Researcher: The target is V-type ATP synthase subunit F from Haploplasma modicum.

Target sequence: MKNNESIVCLGHDENALLFNSSGIRGIVVKDRSKLLDEINLLIKNDIKIILISDNFKKEVEEVRNELNGVYPIFLLLPLDGISKDGVEQIRKDVERATGINLF

Starting nanobody, numbered sequentially along the chain: QVQLQESGGGLVQPGGSLRLSCAASGRTLNAVFSSWFRQAPGKEREFVAVAIDGGAQTFYADSVQGRFTVSRDDAKNTVYLQMNSLKPEDTAVYYCAITNFRSGSGLKTYWGQGTQVTVSA

The two are predicted to dock like this:
């Protein structure tokens, strides 16, 4: 399975790491004060889609208000309780809904 | 559990405008993706537009960029597609698709039945 360089998951706990088995880089951000730094790094690295824990909703809204372009697309997800099967299905649903090939 | 009904299609002259509506019923809409697709005769269904998280971000196919606008009205539980500067090539059946988080595992997509748009002199 190859990692898609254009999509990353930012999570508040280790559930984000489940995405690695589906070719989506998972990053755990336990220190909320560093979340914006992580997001800015992903933007500089030309990441197109950021899957992100809905625990970070306020921070995402702030970033969205300051975006000057289409990317990155933030997808707020309830990562608490997500399963490996749910992770695989999310990848397919994101590809379908955005028209973006993530393989 | 979510039922979608498109409306607003019809016959329009080139250069005209139409607004499509997609009303969700049965429960409050809580969509991650609110999307429009279209299918012309003899062609595969293709992506047109998506509104993400109630329209906080939007994304469009190149063929409609600048002419079409997707939006949501959460109070009315309705997704819209404003279509301006219509061309004969826009003739198709237009489908609404709503993707919600399904608790415990992942995302679920619901489809409408479609509404015909015909752009002809």
């Amino acid at each position: 399975m190859k990692n898609n360089e254009s999509i990353v998951c930012l999570g508040h706990d280790e559930n984000a790491l489940l995405f690695n088995s589906s070719g989506i880089r998972g990053i755990v951000v336990k220190d909320r004060s560093k979340l914006l730094d992580e997001i800015n790094l992903l933007i500089k690295n030309d990441i197109k889609i950021i899957l992100i824990s809905d625990n970070f909703k306020k921070e995402v809204e702030e970033v969205r208000n300051e975006l000057n372009g289409v990317y990155p697309i933030f997808l707020l997800l309830p990562l608490d309780g997500i399963s490996k099967d749910g992770v695989e299905q999310i990848r397919k649903d994101v590809e379908r809904a955005t028209g973006i090939n993530l393989f | 559990q979510v039922q979608l009904q498109e409306s607003g299609g019809g016959l329009v002259q080139p250069g005209g405008s139409l607004r499509l509506s997609c009303a969700a019923s049965g429960r409050t809409l809580n969509a991650v993706f609110s999307s429009w697709f279209r299918q012309a005769p003899g062609k595969e269904r293709e992506f047109v537009a998506v509104a993400i998280d109630g329209g906080a971000q939007t994304f469009y196919a190149d063929s409609v960029q600048g002419r079409f606008t997707v939006s949501r009205d959460d109070a009315k539980n309705t997704v819209y597609l404003q279509m301006n500067s219509l061309k004969p090539e826009d003739t198709a059946v237009y489908y609404c698709a709503i993707t919600n988080f399904r608790s415990g595992s992942g995302l679920k997509t619901y489809w409408g039945q479609g509404t015909q748009v015909t752009v002809s002199a």

Modeller: Nothing here has been made or assayed, so every structure and binding effect is a prediction.

Researcher: What does Ala56 to Arg do in the binder's CDR2?

Modeller: It underperforms in silico. Ala56 rests against target Arg64, and the mutant has no reliable binding pose. A long, positive side chain may be unwelcome beside another arginine. We keep the starting design.

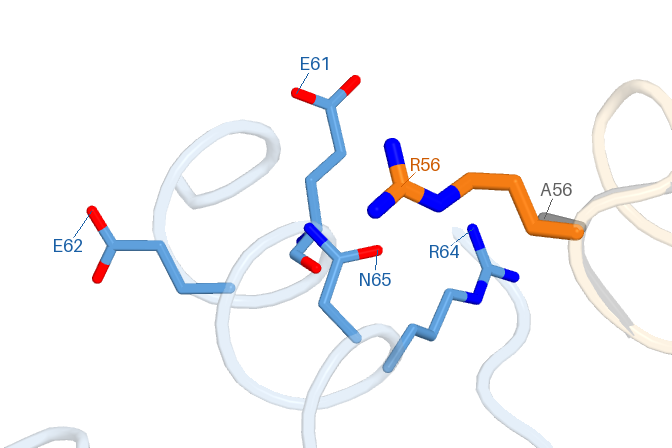
Ala56 to Arg, overlaid on the earlier pose near target Glu61, Arg64 and Asn65, with the old side chain gray, the new orange and the target blue. Here and below, any dashes link polar atoms that lie close in one sampled model; only those that persist from model to model count as bonds in the text.

Researcher: And Phe59 to Met, also in CDR2?

Modeller: The calculation favors it, and it becomes the working design. Both side chains touch target Val70, Tyr71, Ile73, Thr98 and Ile100, so the contacts don't explain the gain. Flexible methionine may fit this largely hydrophobic patch more comfortably than a rigid ring.

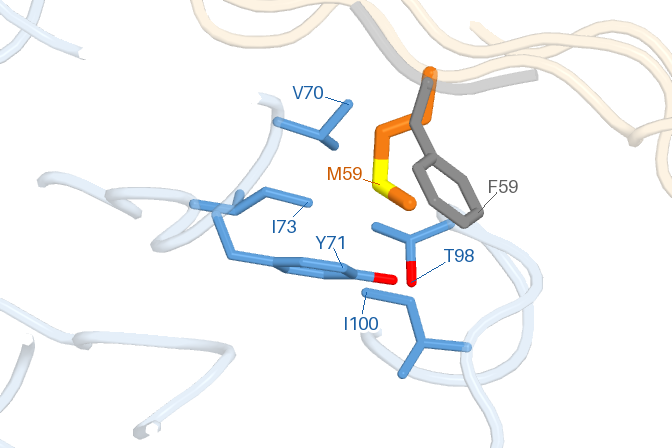
Phe59 to Met among target Val70, Tyr71, Ile73, Thr98 and Ile100.

Researcher: What about Thr99 to Val in CDR3?

Modeller: That mutant is predicted to bind more weakly, so it is dropped. Thr99 has no steady contact with the target, yet valine leaves the pose uncertain. The two are similar in shape, so the missing hydroxyl may help organize the loop.

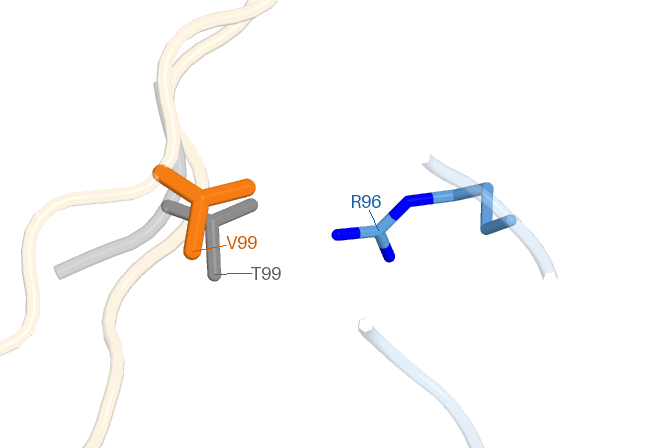
Thr99 to Val near target Arg96.

Researcher: Suppose we combine Phe33 to Ser in CDR1 with Met59 to Ile.

Modeller: The pair is strongly disfavored by the calculation. Phe33 lies against target Leu75, Val94, Ala97 and Thr98, while Met59 covers the neighboring patch, and the mutant gives no trustworthy pose. Serine gives up a large nonpolar surface and isoleucine branches near the backbone. Either could be responsible, and neither is kept.

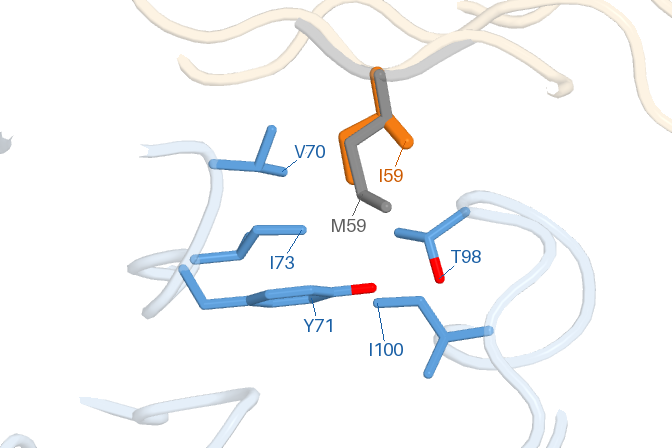
Met59 to Ile, overlaid on the earlier pose by target Val70, Tyr71, Ile73, Thr98 and Ile100.

Researcher: How about Arg102 to Val with Ser103 to Arg, in CDR3?

Modeller: This mutant is predicted to bind much more tightly, and both mutations join the working design. Neither original residue holds a steady contact. Now Arg103 forms a salt bridge with target Asp80 and leans on Gly81, which Val102 just grazes. Binder Ser105 also gains a backbone hydrogen bond to target Ser83. Shifting the positive charge one place seems to anchor CDR3 on this target loop, though the credit belongs to the pair.

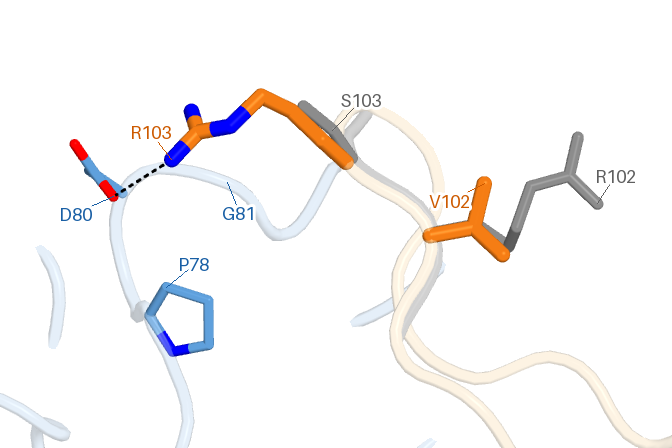
Arg102 to Val and Ser103 to Arg beside target Pro78, Asp80 and Gly81.

Researcher: What happens with Gln57 to Leu in CDR2, plus Thr99 to Ile?

Modeller: They underperform badly in silico and are discarded. Gln57 hydrogen-bonds to target Arg64 and the backbone of Pro72 and Phe74, and also presses against Arg64 and Ile73. Leucine's side chain cannot make those hydrogen bonds, and no dependable pose emerges. Thr99 only brushes target Ala97, but its earlier sensitivity means it may share the blame.

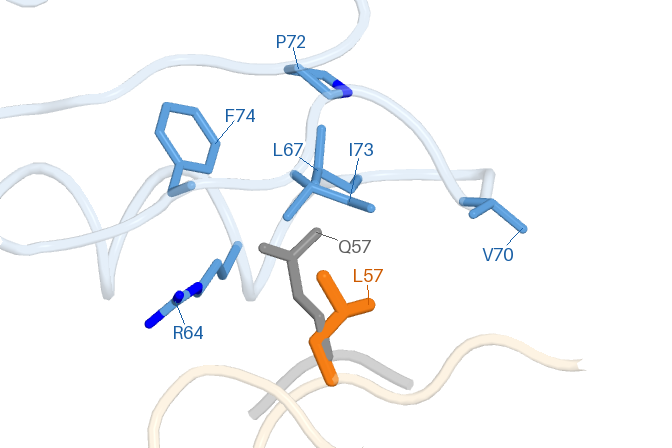
Gln57 to Leu, overlaid on the earlier pose near target Arg64, Pro72, Ile73 and Phe74.

Researcher: And Thr99 to Phe with Thr109 to Phe, both in CDR3?

Modeller: Predicted binding is far weaker, so both threonines stay. Binder Thr109 touches and hydrogen-bonds to target Arg96, and the mutant has no convincing pose. Phenylalanine cannot supply that bond, and two large rings may crowd the base of the loop.

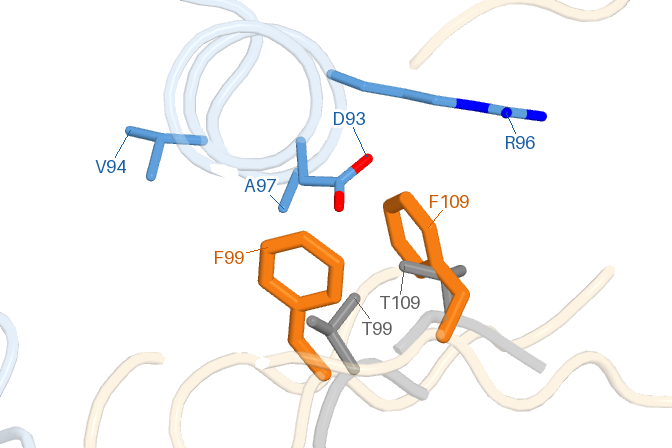
Thr99 to Phe and Thr109 to Phe near target Asp93, Val94, Arg96 and Ala97.

Researcher: Staying in CDR3, what about Phe101 to Ile and Gly104 to Ile?

Modeller: The calculation heavily disfavors them, and we keep neither. Phe101 spans target Pro78, Gly81 and Ile82, whereas Ile101 reaches only Pro78. Gly104's backbone hydrogen bond to target Gly81 gives way to glancing contacts. The Arg103 salt bridge and Ser105's bond to target Ser83 disappear too. Perhaps the loop needs the ring's reach, glycine's freedom to turn, or both.

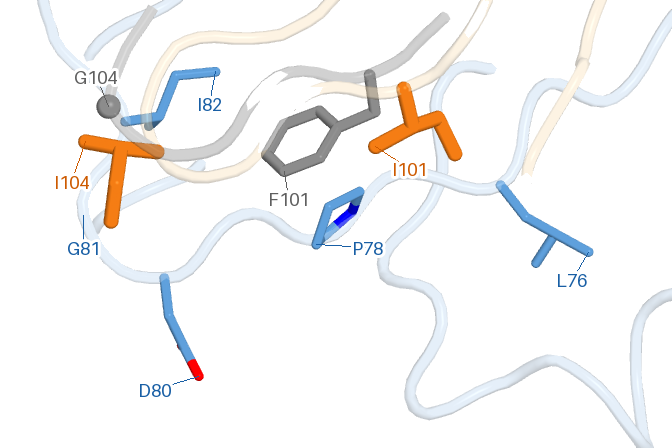
Phe101 to Ile and Gly104 to Ile by target Pro78, Asp80, Gly81 and Ile82.

Researcher: How does Phe101 to Asn fare alongside Val102 to Ala?

Modeller: It falls far short of the working design in silico. Asn101 retains only target Pro78, and Ala102 loses valine's light touch on Gly81. Arg103's salt bridge breaks, and Met59 parts from target Val70 and Tyr71. Shrinking these two side chains may unsettle the binder well beyond CDR3.

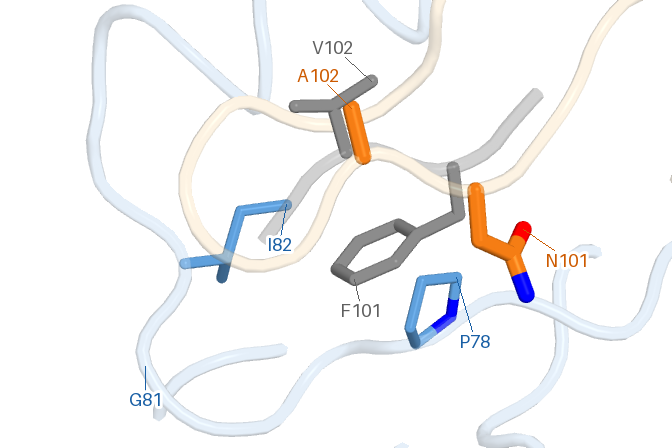
Phe101 to Asn and Val102 to Ala near target Pro78, Gly81 and Ile82.

Researcher: What if Ala56 to Arg is paired with Thr99 to Gly?

Modeller: Much weaker binding is predicted, and the pair is set aside. Ala56 sits against target Arg64 and Thr99 skims Ala97, but the mutant cannot be placed with confidence. Arg56 is already unfavorable alone in the starting design, and glycine might add to that by loosening CDR3.

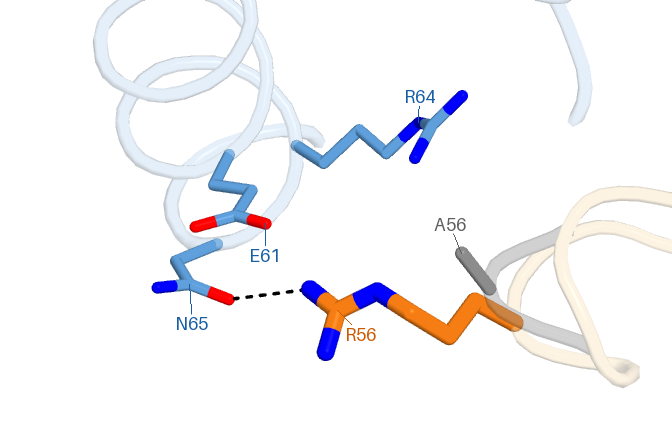
Ala56 to Arg near target Glu61, Arg64 and Asn65.

Researcher: And Ala56 to Val on its own?

Modeller: It is sharply disfavored by the calculation, so alanine stays. Valine still meets target Arg64, but binder Asp53 stops packing against that arginine, and Ser105 loses a hydrogen bond to target Ser83. Since both valine and arginine do worse here, limited room is a plausible explanation.

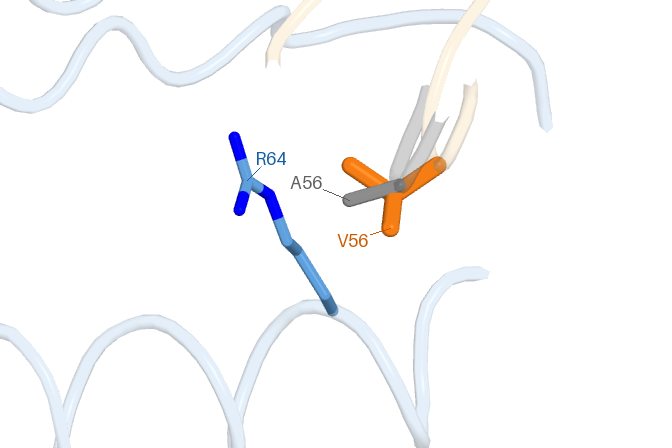
Ala56 to Val beside target Arg64.

Researcher: What comes of Val32 to Ile in CDR1 with Asp53 to Glu in CDR2?

Modeller: This mutant outperforms the working design in silico and replaces it. Glu53 preserves aspartate's salt bridge to target Arg64, while trading packing on that arginine for packing on Leu76 and a hydrogen bond to its backbone. The extra methylene probably lets one acid reach both partners. Ile32 exchanges valine's firmer contact with target Leu75 for faint ones along Leu75, Leu76 and Leu77. Neither mutation's share is isolated.

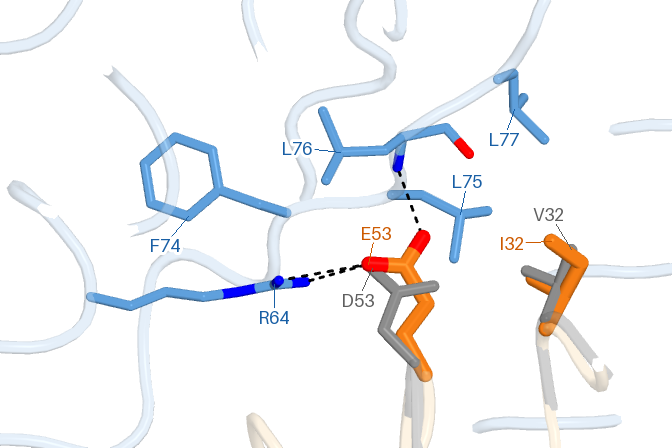
Val32 to Ile and Asp53 to Glu by target Arg64, Leu75, Leu76 and Leu77.

Researcher: Back in CDR3, what about Val102 to Thr and Ser105 to Thr?

Modeller: They are predicted to weaken binding greatly and are not adopted. Ser105 makes two hydrogen bonds with target Ser83, one of them backbone to backbone, while Thr105 merely brushes Gly86. Thr102 loses the slight contact with target Gly81, and Met59 leaves target Thr98. Branching at 105 may disturb the backbone pairing, although the more polar residue at 102 could also matter.

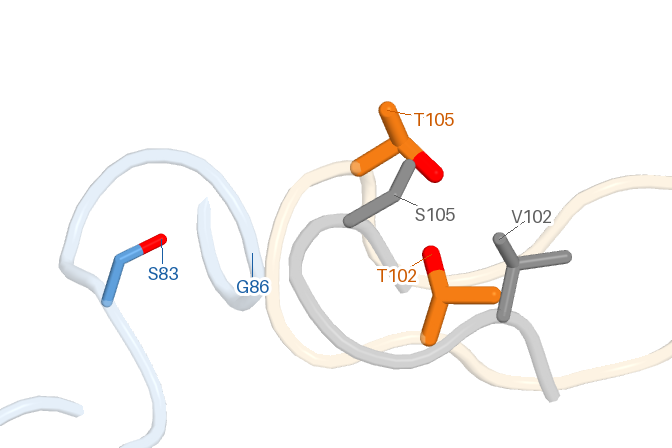
Val102 to Thr and Ser105 to Thr near target Ser83 and Gly86.

Researcher: And Ile52 to Asn in CDR2 with Gly106 to Asp in CDR3?

Modeller: The calculation ranks that pair far below the working design. Ile52 sits on target Ile73, Gly106 lies lightly against Ile82 and Gly86, and the mutant finds no reliable pose. Putting an amide and a charge beside isoleucines could mean shedding water without gaining polar partners.

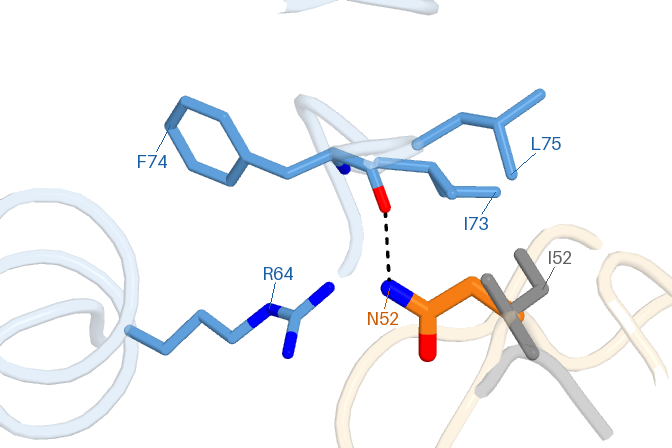
Ile52 to Asn near target Arg64, Ile73, Phe74 and Leu75.

Researcher: How do Phe101 to Tyr and Leu107 to Arg do, both in CDR3?

Modeller: They underperform by a wide margin in silico, so neither is kept. Leu107 rests on target Ile90 and Asp93. Arg107 leaves Ile90 but hydrogen-bonds to Gln89 and forms a salt bridge with Asp93. Tyr101 keeps target Pro78 and swaps Gly81 and Ile82 for Ile90. Binder Arg103 and Gly104 both lose their hold on target Gly81, and smaller shifts occur elsewhere. The new polar bonds apparently fail to compensate for the disrupted fit against the target loop.

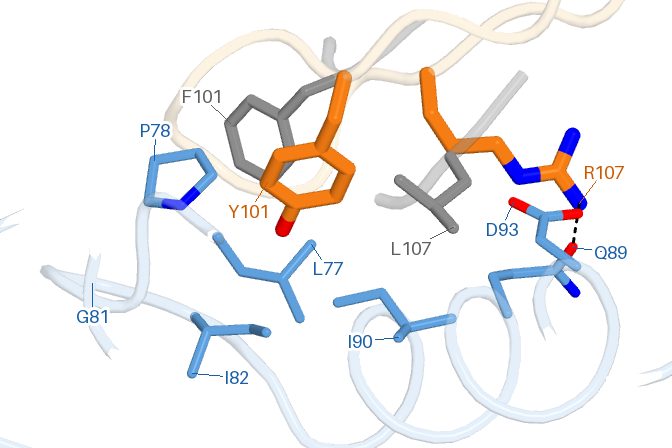
Phe101 to Tyr and Leu107 to Arg among target Pro78, Gly81, Ile82, Gln89, Ile90 and Asp93.

Researcher: What does Phe101 to Asn do alone?

Modeller: By itself it is predicted to bind far more weakly, and phenylalanine stays. The ring covers target Pro78, Gly81 and Ile82, whereas asparagine yields no dependable pose. This isolates the position's importance and suggests that a small polar group cannot replace a broad nonpolar face.

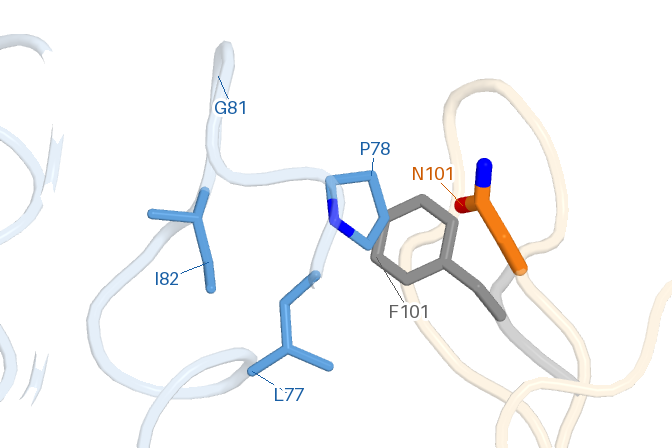
Phe101 to Asn beside target Leu77, Pro78, Gly81 and Ile82.

Researcher: And Phe33 to Trp in CDR1 with Thr58 to Tyr in CDR2?

Modeller: Both are dropped, as the calculation strongly disfavors the pair. Trp33 keeps all of phenylalanine's partners and adds target Leu77, while Tyr58 grazes Ile73 as well as the Val70 that threonine skims. However, binder Ile52 moves from target Ile73 to Leu75, and Met59 loses Val70 and Tyr71. The added bulk seems to displace CDR2.

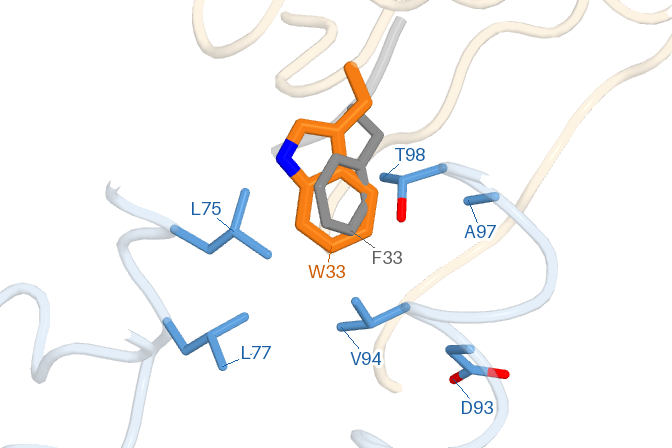
Phe33 to Trp among target Leu75, Leu77, Val94, Ala97 and Thr98.

Researcher: Which design comes out best overall?

Modeller: The one carrying Val32 to Ile, Asp53 to Glu, Phe59 to Met, Arg102 to Val and Ser103 to Arg. It far outperforms the start in silico, though confidence in its predicted interface is only moderate.

Final sequence: QVQLQESGGGLVQPGGSLRLSCAASGRTLNAIFSSWFRQAPGKEREFVAVAIEGGAQTMYADSVQGRFTVSRDDAKNTVYLQMNSLKPEDTAVYYCAITNFVRGSGLKTYWGQGTQVTVSA

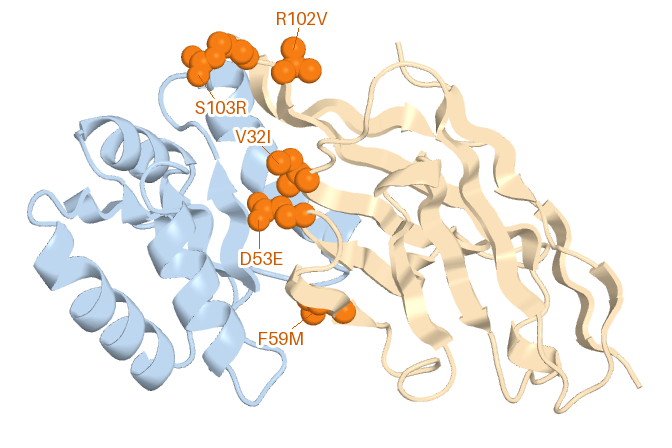
The final complex, with the target pale blue, the binder pale orange and the mutated side chains as orange spheres.

Researcher: What does this target want from a binder?

Modeller: The predictions favor a closely fitted hydrophobic center. Binder Phe33 covers target Leu75, Val94, Ala97 and Thr98, with framework Phe47 alongside, while Ile52 and flexible Met59 cover the patch around target Ile73. Around target Arg64, they favor an acid at binder position 53, hydrogen-bonding Gln57 and a small Ala56.

In CDR3, the favored arrangement puts Phe101 on target Pro78, Gly81 and Ile82, and Val102 beside an Arg103 that reaches target Asp80. Compact Gly104 and Ser105 pair with the target's backbone, Leu107 meets target Ile90, and Thr109 hydrogen-bonds to target Arg96. Several of these preferences rest on paired mutations and are less certain.

The calculations argue against enlarging Ala56, replacing Thr99, putting polar groups on the hydrophobic patches, and adding bulk or charge that wins new contacts at the expense of established ones.